# Minibinder design against a Nephilidae EF-hand protein

The target was an EF-hand domain-containing protein from Nephilidae, possibly a single domain of it. Its site combined an acidic helix near the N-terminus with a largely nonpolar stretch near the C-terminus.

Target sequence: MAISKDRPKDLEDTFDIMCETNQSVDGKLSVANVKKWFRHAEVVGLATGINDKDVENAFTKVSKDKKSVDFEEFKKMVENLARSRKSDPNDLFAQLSLTVPPAVQEAIDSMKENVETL

Starting minibinder, 83 residues: NRFFKLQEEIAAILEEEIKKLEKEVEGNPELEKLVYEARILLEYYVHLIRKSKKNPKYIKRLIRIKRALIKLIAMIIRKIEKQ

Predicted starting complex, target first:
Amino acid sequence: MAISKDRPKDLEDTFDIMCETNQSVDGKLSVANVKKWFRHAEVVGLATGINDKDVENAFTKVSKDKKSVDFEEFKKMVENLARSRKSDPNDLFAQLSLTVPPAVQEAIDSMKENVETL
Amino acid sequence: NRFFKLQEEIAAILEEEIKKLEKEVEGNPELEKLVYEARILLEYYVHLIRKSKKNPKYIKRLIRIKRALIKLIAMIIRKIEKQ
Repeated sequence: MAISKDRPKDLEDTFDIMCETNQSVDGKLSVANVKKWFRHAEVVGLATGINDKDVENAFTKVSKDKKSVDFEEFKKMVENLARSRKSDPNDLFAQLSLTVPPAVQEAIDSMKENVETL
Repeated sequence: NRFFKLQEEIAAILEEEIKKLEKEVEGNPELEKLVYEARILLEYYVHLIRKSKKNPKYIKRLIRIKRALIKLIAMIIRKIEKQ
């Protein structure tokens, strides 16, 4: 309710940790980073009707260099995806903000595999 | 509050341990990768401390990530000792 006025600070914080965990040196994410994030967030999948190509198209539409997005470009692509589905972008913002960074999940999965192969 | 102050102290201890491990494993690509993964978990752990102060629903994830980070550090130390 009151937190919509501070929008989307939670998403921006999450974007920043995504950059840090993906070794970004310029505060930007590649299309591959964004696709992994969307898949781990379950924004991409059969249940949602959004596929990797939809993400690529939305990325290309907002990215000035066609290789990466900063936070403002990222926010815009999420708004465009929500609009094309006639849904509230704040729902996507929240879903993306709750996602464990893929690099963190991969580190956890790697650790579990090492324990199992003892 | 006392819980979050403890988490911040733990994070500082784990930071110093990871710094030591980063120096110790230089030149060993396999161990460097593991220490880098520990660095990633630490960055997320610190992030979750901040988020949990504002939203208690993150506390369970904070504890799980802390636990995973400590386990990974212990594993790295054991691998170093066996070399």

The binder's helix 2 lay against target residues from Asp10 to Gln23 and from Val100 to Ala107, while helix 3 reached target Leu98, Val100, Met111 and Asn114. All structures and binding outcomes here were computed, and none came from an experiment.

## 1. Glu43 to Asp, Lys71 to Tyr

With Glu43 to Asp and Lys71 to Tyr, the binder was predicted to bind far more weakly than the starting design. Glu43 had sat near the like charge of target Glu20, and Lys71 had grazed target Met111. The variant could not be placed reliably on the target, so contacts offered no explanation, and it was dropped.

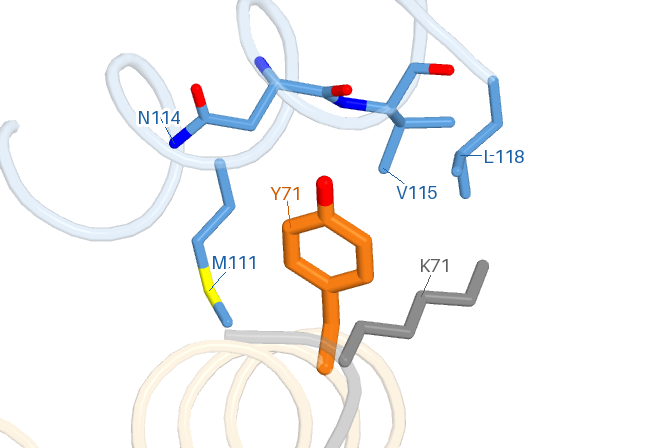
Lys71 to Tyr near target Met111, Asn114, Val115 and Leu118, with the old side chain gray, the new one orange and target residues blue. In every panel, a dashed line is a polar contact in that particular model; the text goes by what most predictions agree on, which may be fewer bonds.

## 2. Lys51 to Leu, Leu72 to Tyr

Lys51 to Leu with Leu72 to Tyr gave a large predicted loss, and the starting design stayed. Lys51 had formed a salt bridge with target Asp10, and Leu72 had rested on target Met111. Losing the charge or crowding the methionine could have been responsible, but the modelled complex was too uncertain to tell.

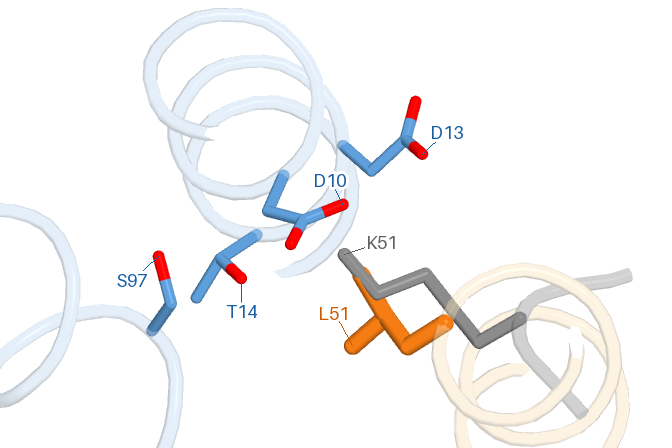
Lys51 to Leu, with target Asp10, Asp13, Thr14 and Ser97.

## 3. Glu37 to Lys

Predicted affinity decreased with Glu37 to Lys in helix 2, which was not kept. Lysine retained the contact with target Ala107 and added a hydrogen bond to target Ser110, so the contacts did not account for the loss.

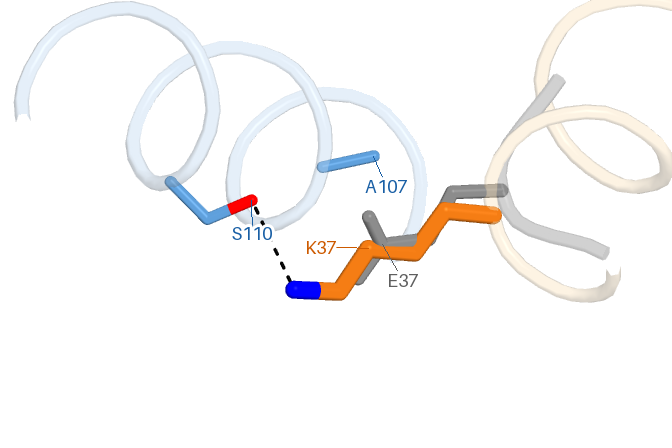
Glu37 to Lys beside target Ala107 and Ser110.

## 4. Lys57 to Met, Ala68 to Tyr

Lys57 to Met and Ala68 to Tyr, both in helix 3, were expected to enhance affinity, and this variant became the best design so far. Methionine settled against target Leu98, which lysine had only brushed. Where alanine had scarcely reached target Met111, tyrosine covered Ile108, Met111 and Lys112. Fuller burial of nonpolar surface probably helped, though neither mutation was tested alone.

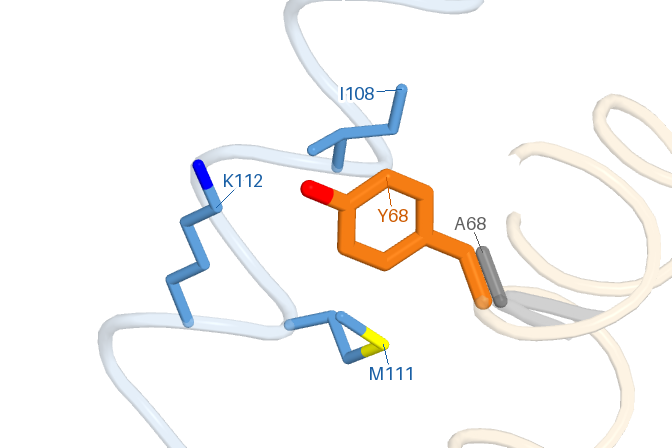
Ala68 to Tyr, with target Ile108, Met111 and Lys112.

## 5. Ala74 to Lys

Ala74 to Lys left predicted affinity about level with the best design so far and was not adopted. Neither side chain at this helix 3 position made lasting contact with the target.

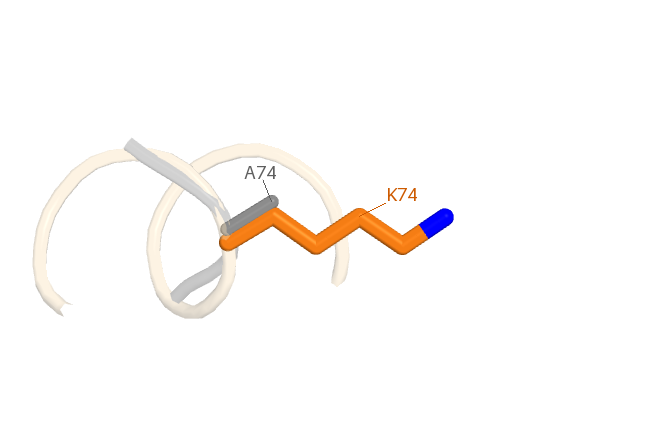
Ala74 to Lys, with no target residue near enough to be drawn.

## 6. His47 to Phe

His47 to Phe in helix 2 was predicted to improve binding and was carried forward. Both rings lay against target Asp13 and Ile17, but the more hydrophobic phenylalanine probably suited the isoleucine better. Nearby, binder Lys51 exchanged a hydrogen bond to target Thr14 for a salt bridge with Asp13, which may also have contributed.

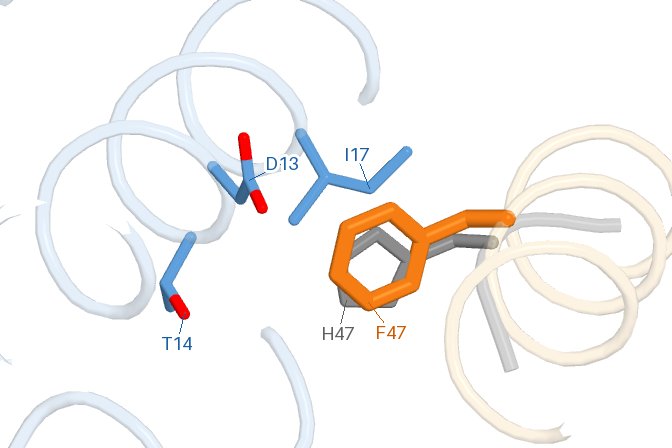
His47 to Phe beside target Asp13, Thr14 and Ile17.

## 7. Arg61 to Lys, Tyr68 to Ala

Combining Arg61 to Lys with Tyr68 to Ala was expected to reduce affinity sharply, so both were rejected. Lysine preserved arginine's hydrogen bond to the backbone of target Leu98 and its contact with Val100. Alanine hardly reached target Ile108 and Met111 and lost Lys112, although binder Leu41 picked up a contact with Ile108. The missing ring was a plausible cause, but its effect was not isolated.

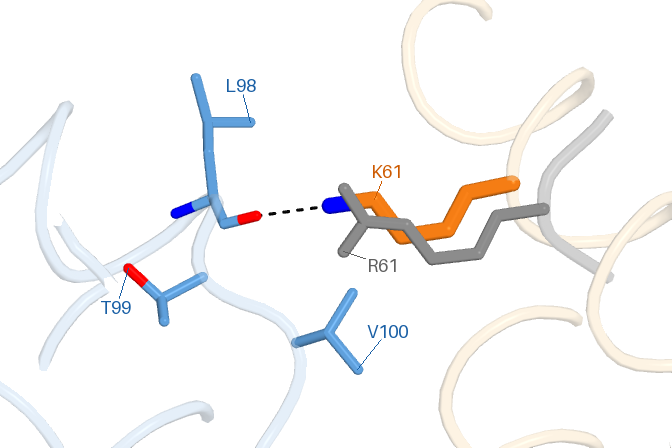
Arg61 to Lys, with target Leu98, Thr99 and Val100.

## 8. Glu37 to Gln, Arg61 to Lys

The variant carrying Glu37 to Gln and Arg61 to Lys was predicted to bind more weakly and was set aside. Gln37 still met target Ala107 and Ser110, and Lys61 still met target Leu98 and Val100, leaving the decline unexplained. It was milder than in variant 7, which shared Lys61, suggesting that removing Tyr68 had carried its own cost.

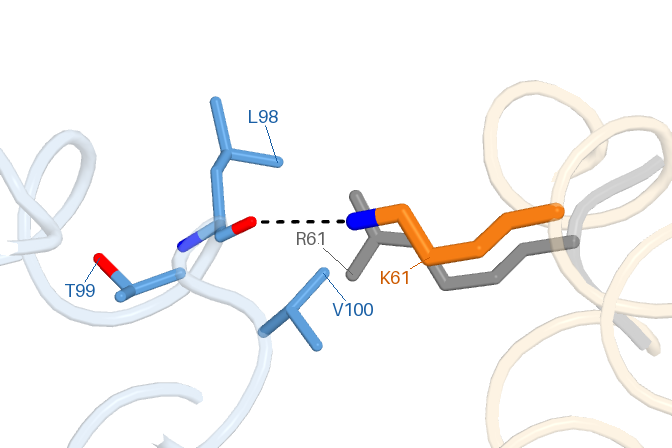
Arg61 to Lys alongside target Leu98, Thr99 and Val100.

## 9. Phe47 to Tyr, Lys51 to Glu

Phe47 to Tyr with Lys51 to Glu was predicted to impair binding severely, and neither was retained. Phe47 had lain against target Asp13 and Ile17, while Lys51 had paired with target Asp10 and Asp13. Glutamate might have repelled those aspartates, and the added hydroxyl might have fitted poorly, but no dependable bound structure emerged to support either idea.

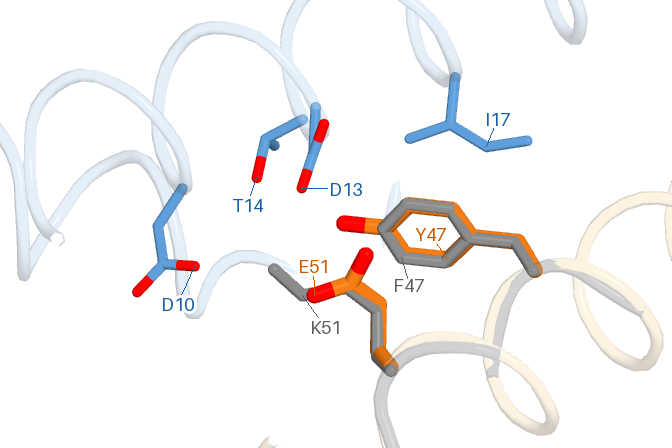
Phe47 to Tyr and Lys51 to Glu laid onto the earlier design's pose, with target Asp10, Asp13, Thr14 and Ile17.

## 10. Lys33 to Gln, Leu72 to Val

A large predicted loss followed Lys33 to Gln and Leu72 to Val, leaving the best design so far unchanged. Gln33 gave up a glancing contact with target Ser110. The shorter Val72 still touched target Met111, and binder Glu37 now did too, but binder Tyr68 lost that residue and Leu41 lost target Ala107. This suggested that packing around the methionine had been disturbed.

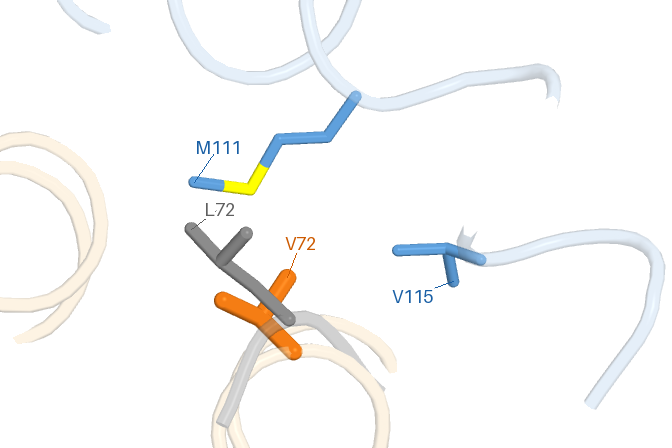
Leu72 to Val near target Met111 and Val115.

## 11. Glu43 to Leu, Asn55 to Asp

Predicted affinity increased with Glu43 to Leu and Asn55 to Asp, and both entered the best design so far. Leucine in helix 2 packed against target Glu20, where glutamate had brought like charges together. Position 55, in a binder loop, made no stable target contact before or after. Relief of repulsion was a reasonable inference, although the mutations were tested only as a pair.

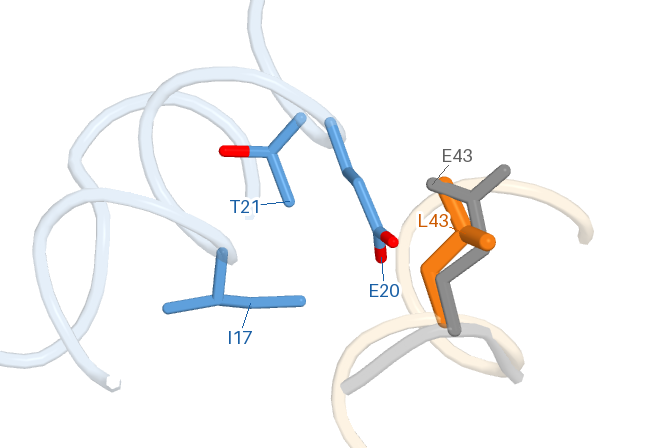
Glu43 to Leu, with target Ile17, Glu20 and Thr21.

## 12. Glu37 to Asn

Glu37 to Asn made little difference to predicted binding, so glutamate stayed. Asparagine kept the contact with target Ala107 but lacked the hydrogen bond that Glu37 by then made to target Ser110. That bond appeared dispensable.

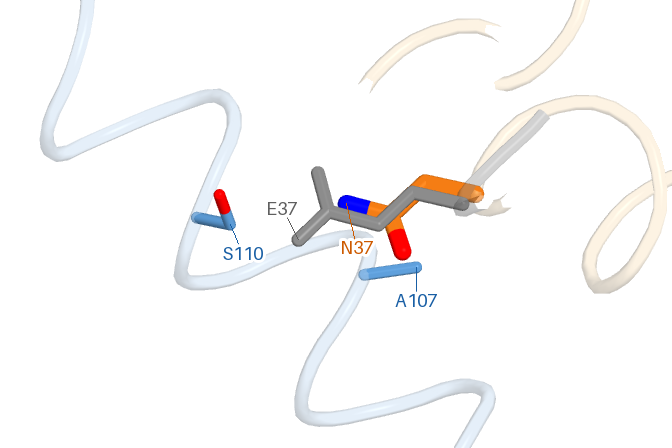
Glu37 to Asn beside target Ala107 and Ser110.

## 13. Asp55 to Ser

After Asp55 to Ser, predicted affinity was essentially unchanged, and aspartate remained. Neither loop residue engaged the target steadily, though binder Met75 gained a contact with target Val115. The predicted gain in variant 11 therefore seemed not to require a negative charge here.

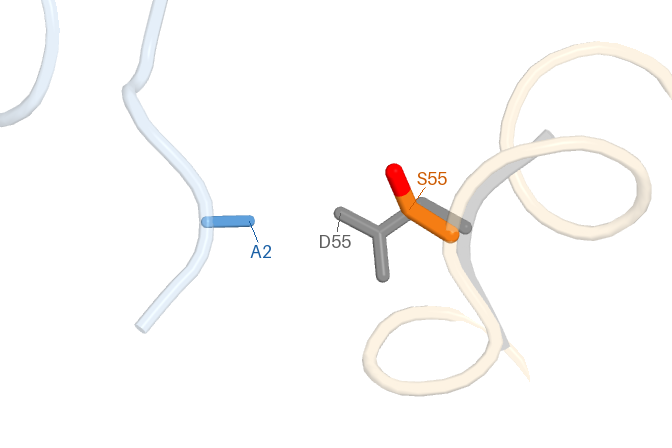
Asp55 to Ser, with target Ala2.

## 14. Lys33 to Glu, Glu37 to His

Lys33 to Glu with Glu37 to His was predicted to bind about as tightly as the best design so far and was not taken up. Glu33 lost the faint contact with target Ser110, while His37 kept glutamate's contacts and also leaned on that serine. Binder Lys71 gained target Met111, and Met75 gained target Val115 and Leu118, without evident net benefit.

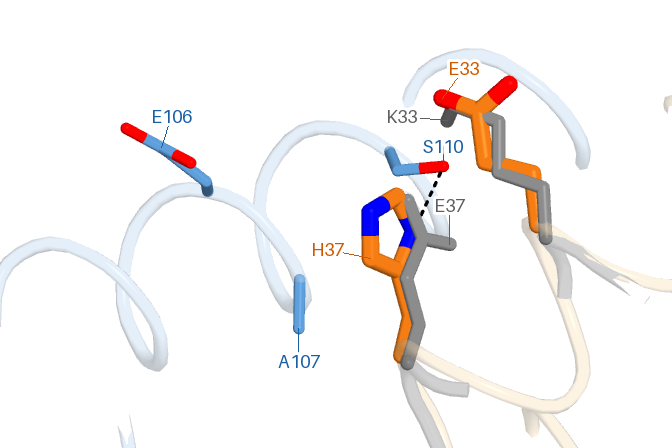
Glu37 to His and Lys33 to Glu, with target Glu106, Ala107 and Ser110.

## 15. Arg50 to Glu

Arg50 to Glu in helix 2 brought no clear predicted gain or loss, and arginine was retained. The mutation removed a salt bridge with target Asp13. That pairing apparently mattered little, perhaps because binder Lys51 also engaged the aspartate.

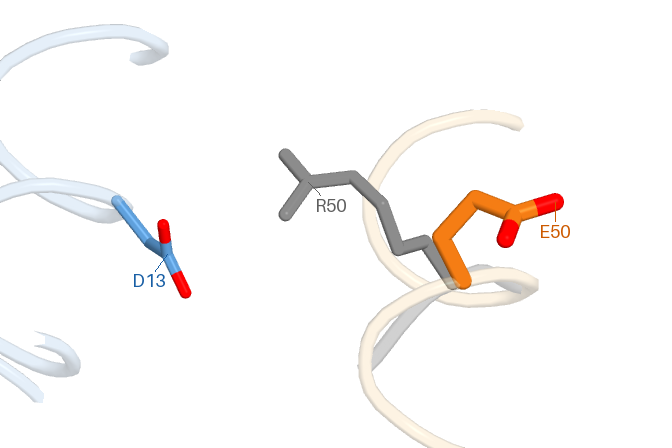
Arg50 to Glu near target Asp13.

## 16. Met57 to Phe

Expected affinity held steady with Met57 to Phe, which was not carried forward. Both side chains rested on target Leu98, suggesting that a flexible nonpolar chain and an aromatic ring served similarly there.

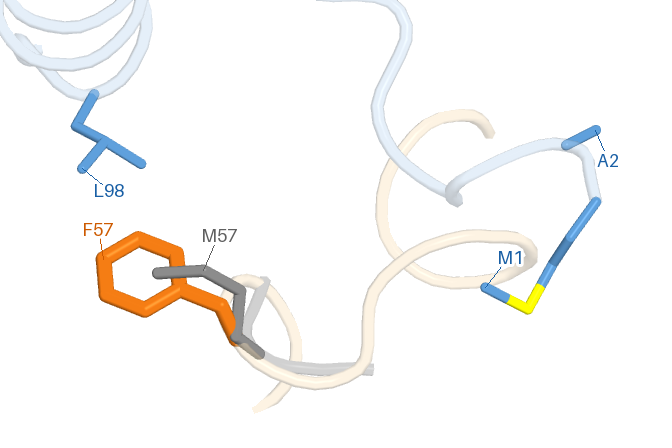
Met57 to Phe, with target Met1, Ala2 and Leu98.

## 17. Glu37 to Asp, Leu41 to Phe

Together, Glu37 to Asp and Leu41 to Phe left predicted binding much the same and were not kept. Asp37 held target Ala107 but lost the hydrogen bond to Ser110. Phe41 extended beyond target Ala107 to Val104, Ile108 and Met111, while binder Tyr68 lost target Lys112 and Met75 lost target Asn114. These changes may have offset one another.

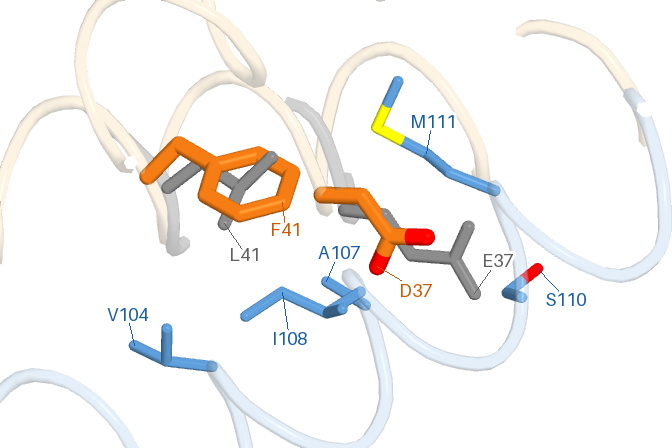
Leu41 to Phe and Glu37 to Asp, with target Val104, Ala107, Ile108, Ser110 and Met111.

## The final design and what the target favors

Variant 11 was the best overall, carrying Glu43 to Leu, His47 to Phe, Asn55 to Asp, Lys57 to Met and Ala68 to Tyr. It was predicted to bind far more tightly than the starting design, with a confidently modelled interface.

Final sequence: NRFFKLQEEIAAILEEEIKKLEKEVEGNPELEKLVYEARILLLYYVFLIRKSKKDPMYIKRLIRIKRYLIKLIAMIIRKIEKQ

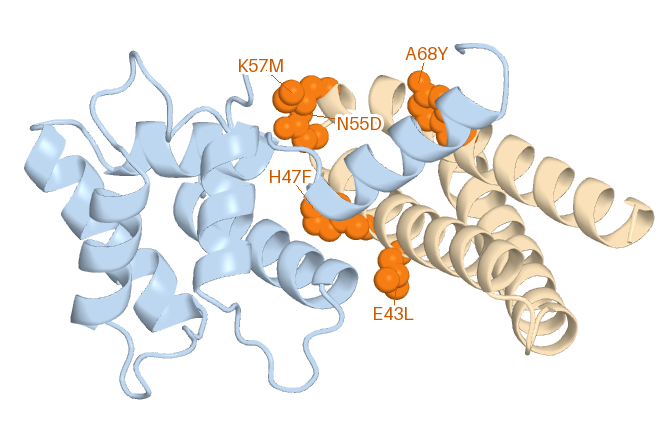
The final complex, with the target pale blue, the binder pale orange and side chains that differ from the start as orange spheres.

Along the target's acidic helix, the predictions favored phenylalanine at binder position 47 against target Ile17, the only gain traced to a single mutation. They also favored designs with nonpolar Leu43 beside target Glu20 and positive Lys51 beside target Asp10 and Asp13.

On the nonpolar stretch, they favored methionine or phenylalanine at binder position 57 against target Leu98, and bulky Tyr68 with Leu72 around target Met111. Binder Tyr36, Ile40 and Tyr44 also carried the interface, meeting target Gln23, Thr21 and the region from Val100 to Val104, but were never varied. Binder positions 50, 55 and 74 tolerated the substitutions tried, and position 37 accepted several polar residues.

The predictions argued against lysine at binder position 37. From paired mutations only, they also disfavored designs that lost the positive charge at 51, shrank Tyr68, resized Leu72 or replaced Arg61 with lysine. Added contacts alone did not reliably raise predicted affinity.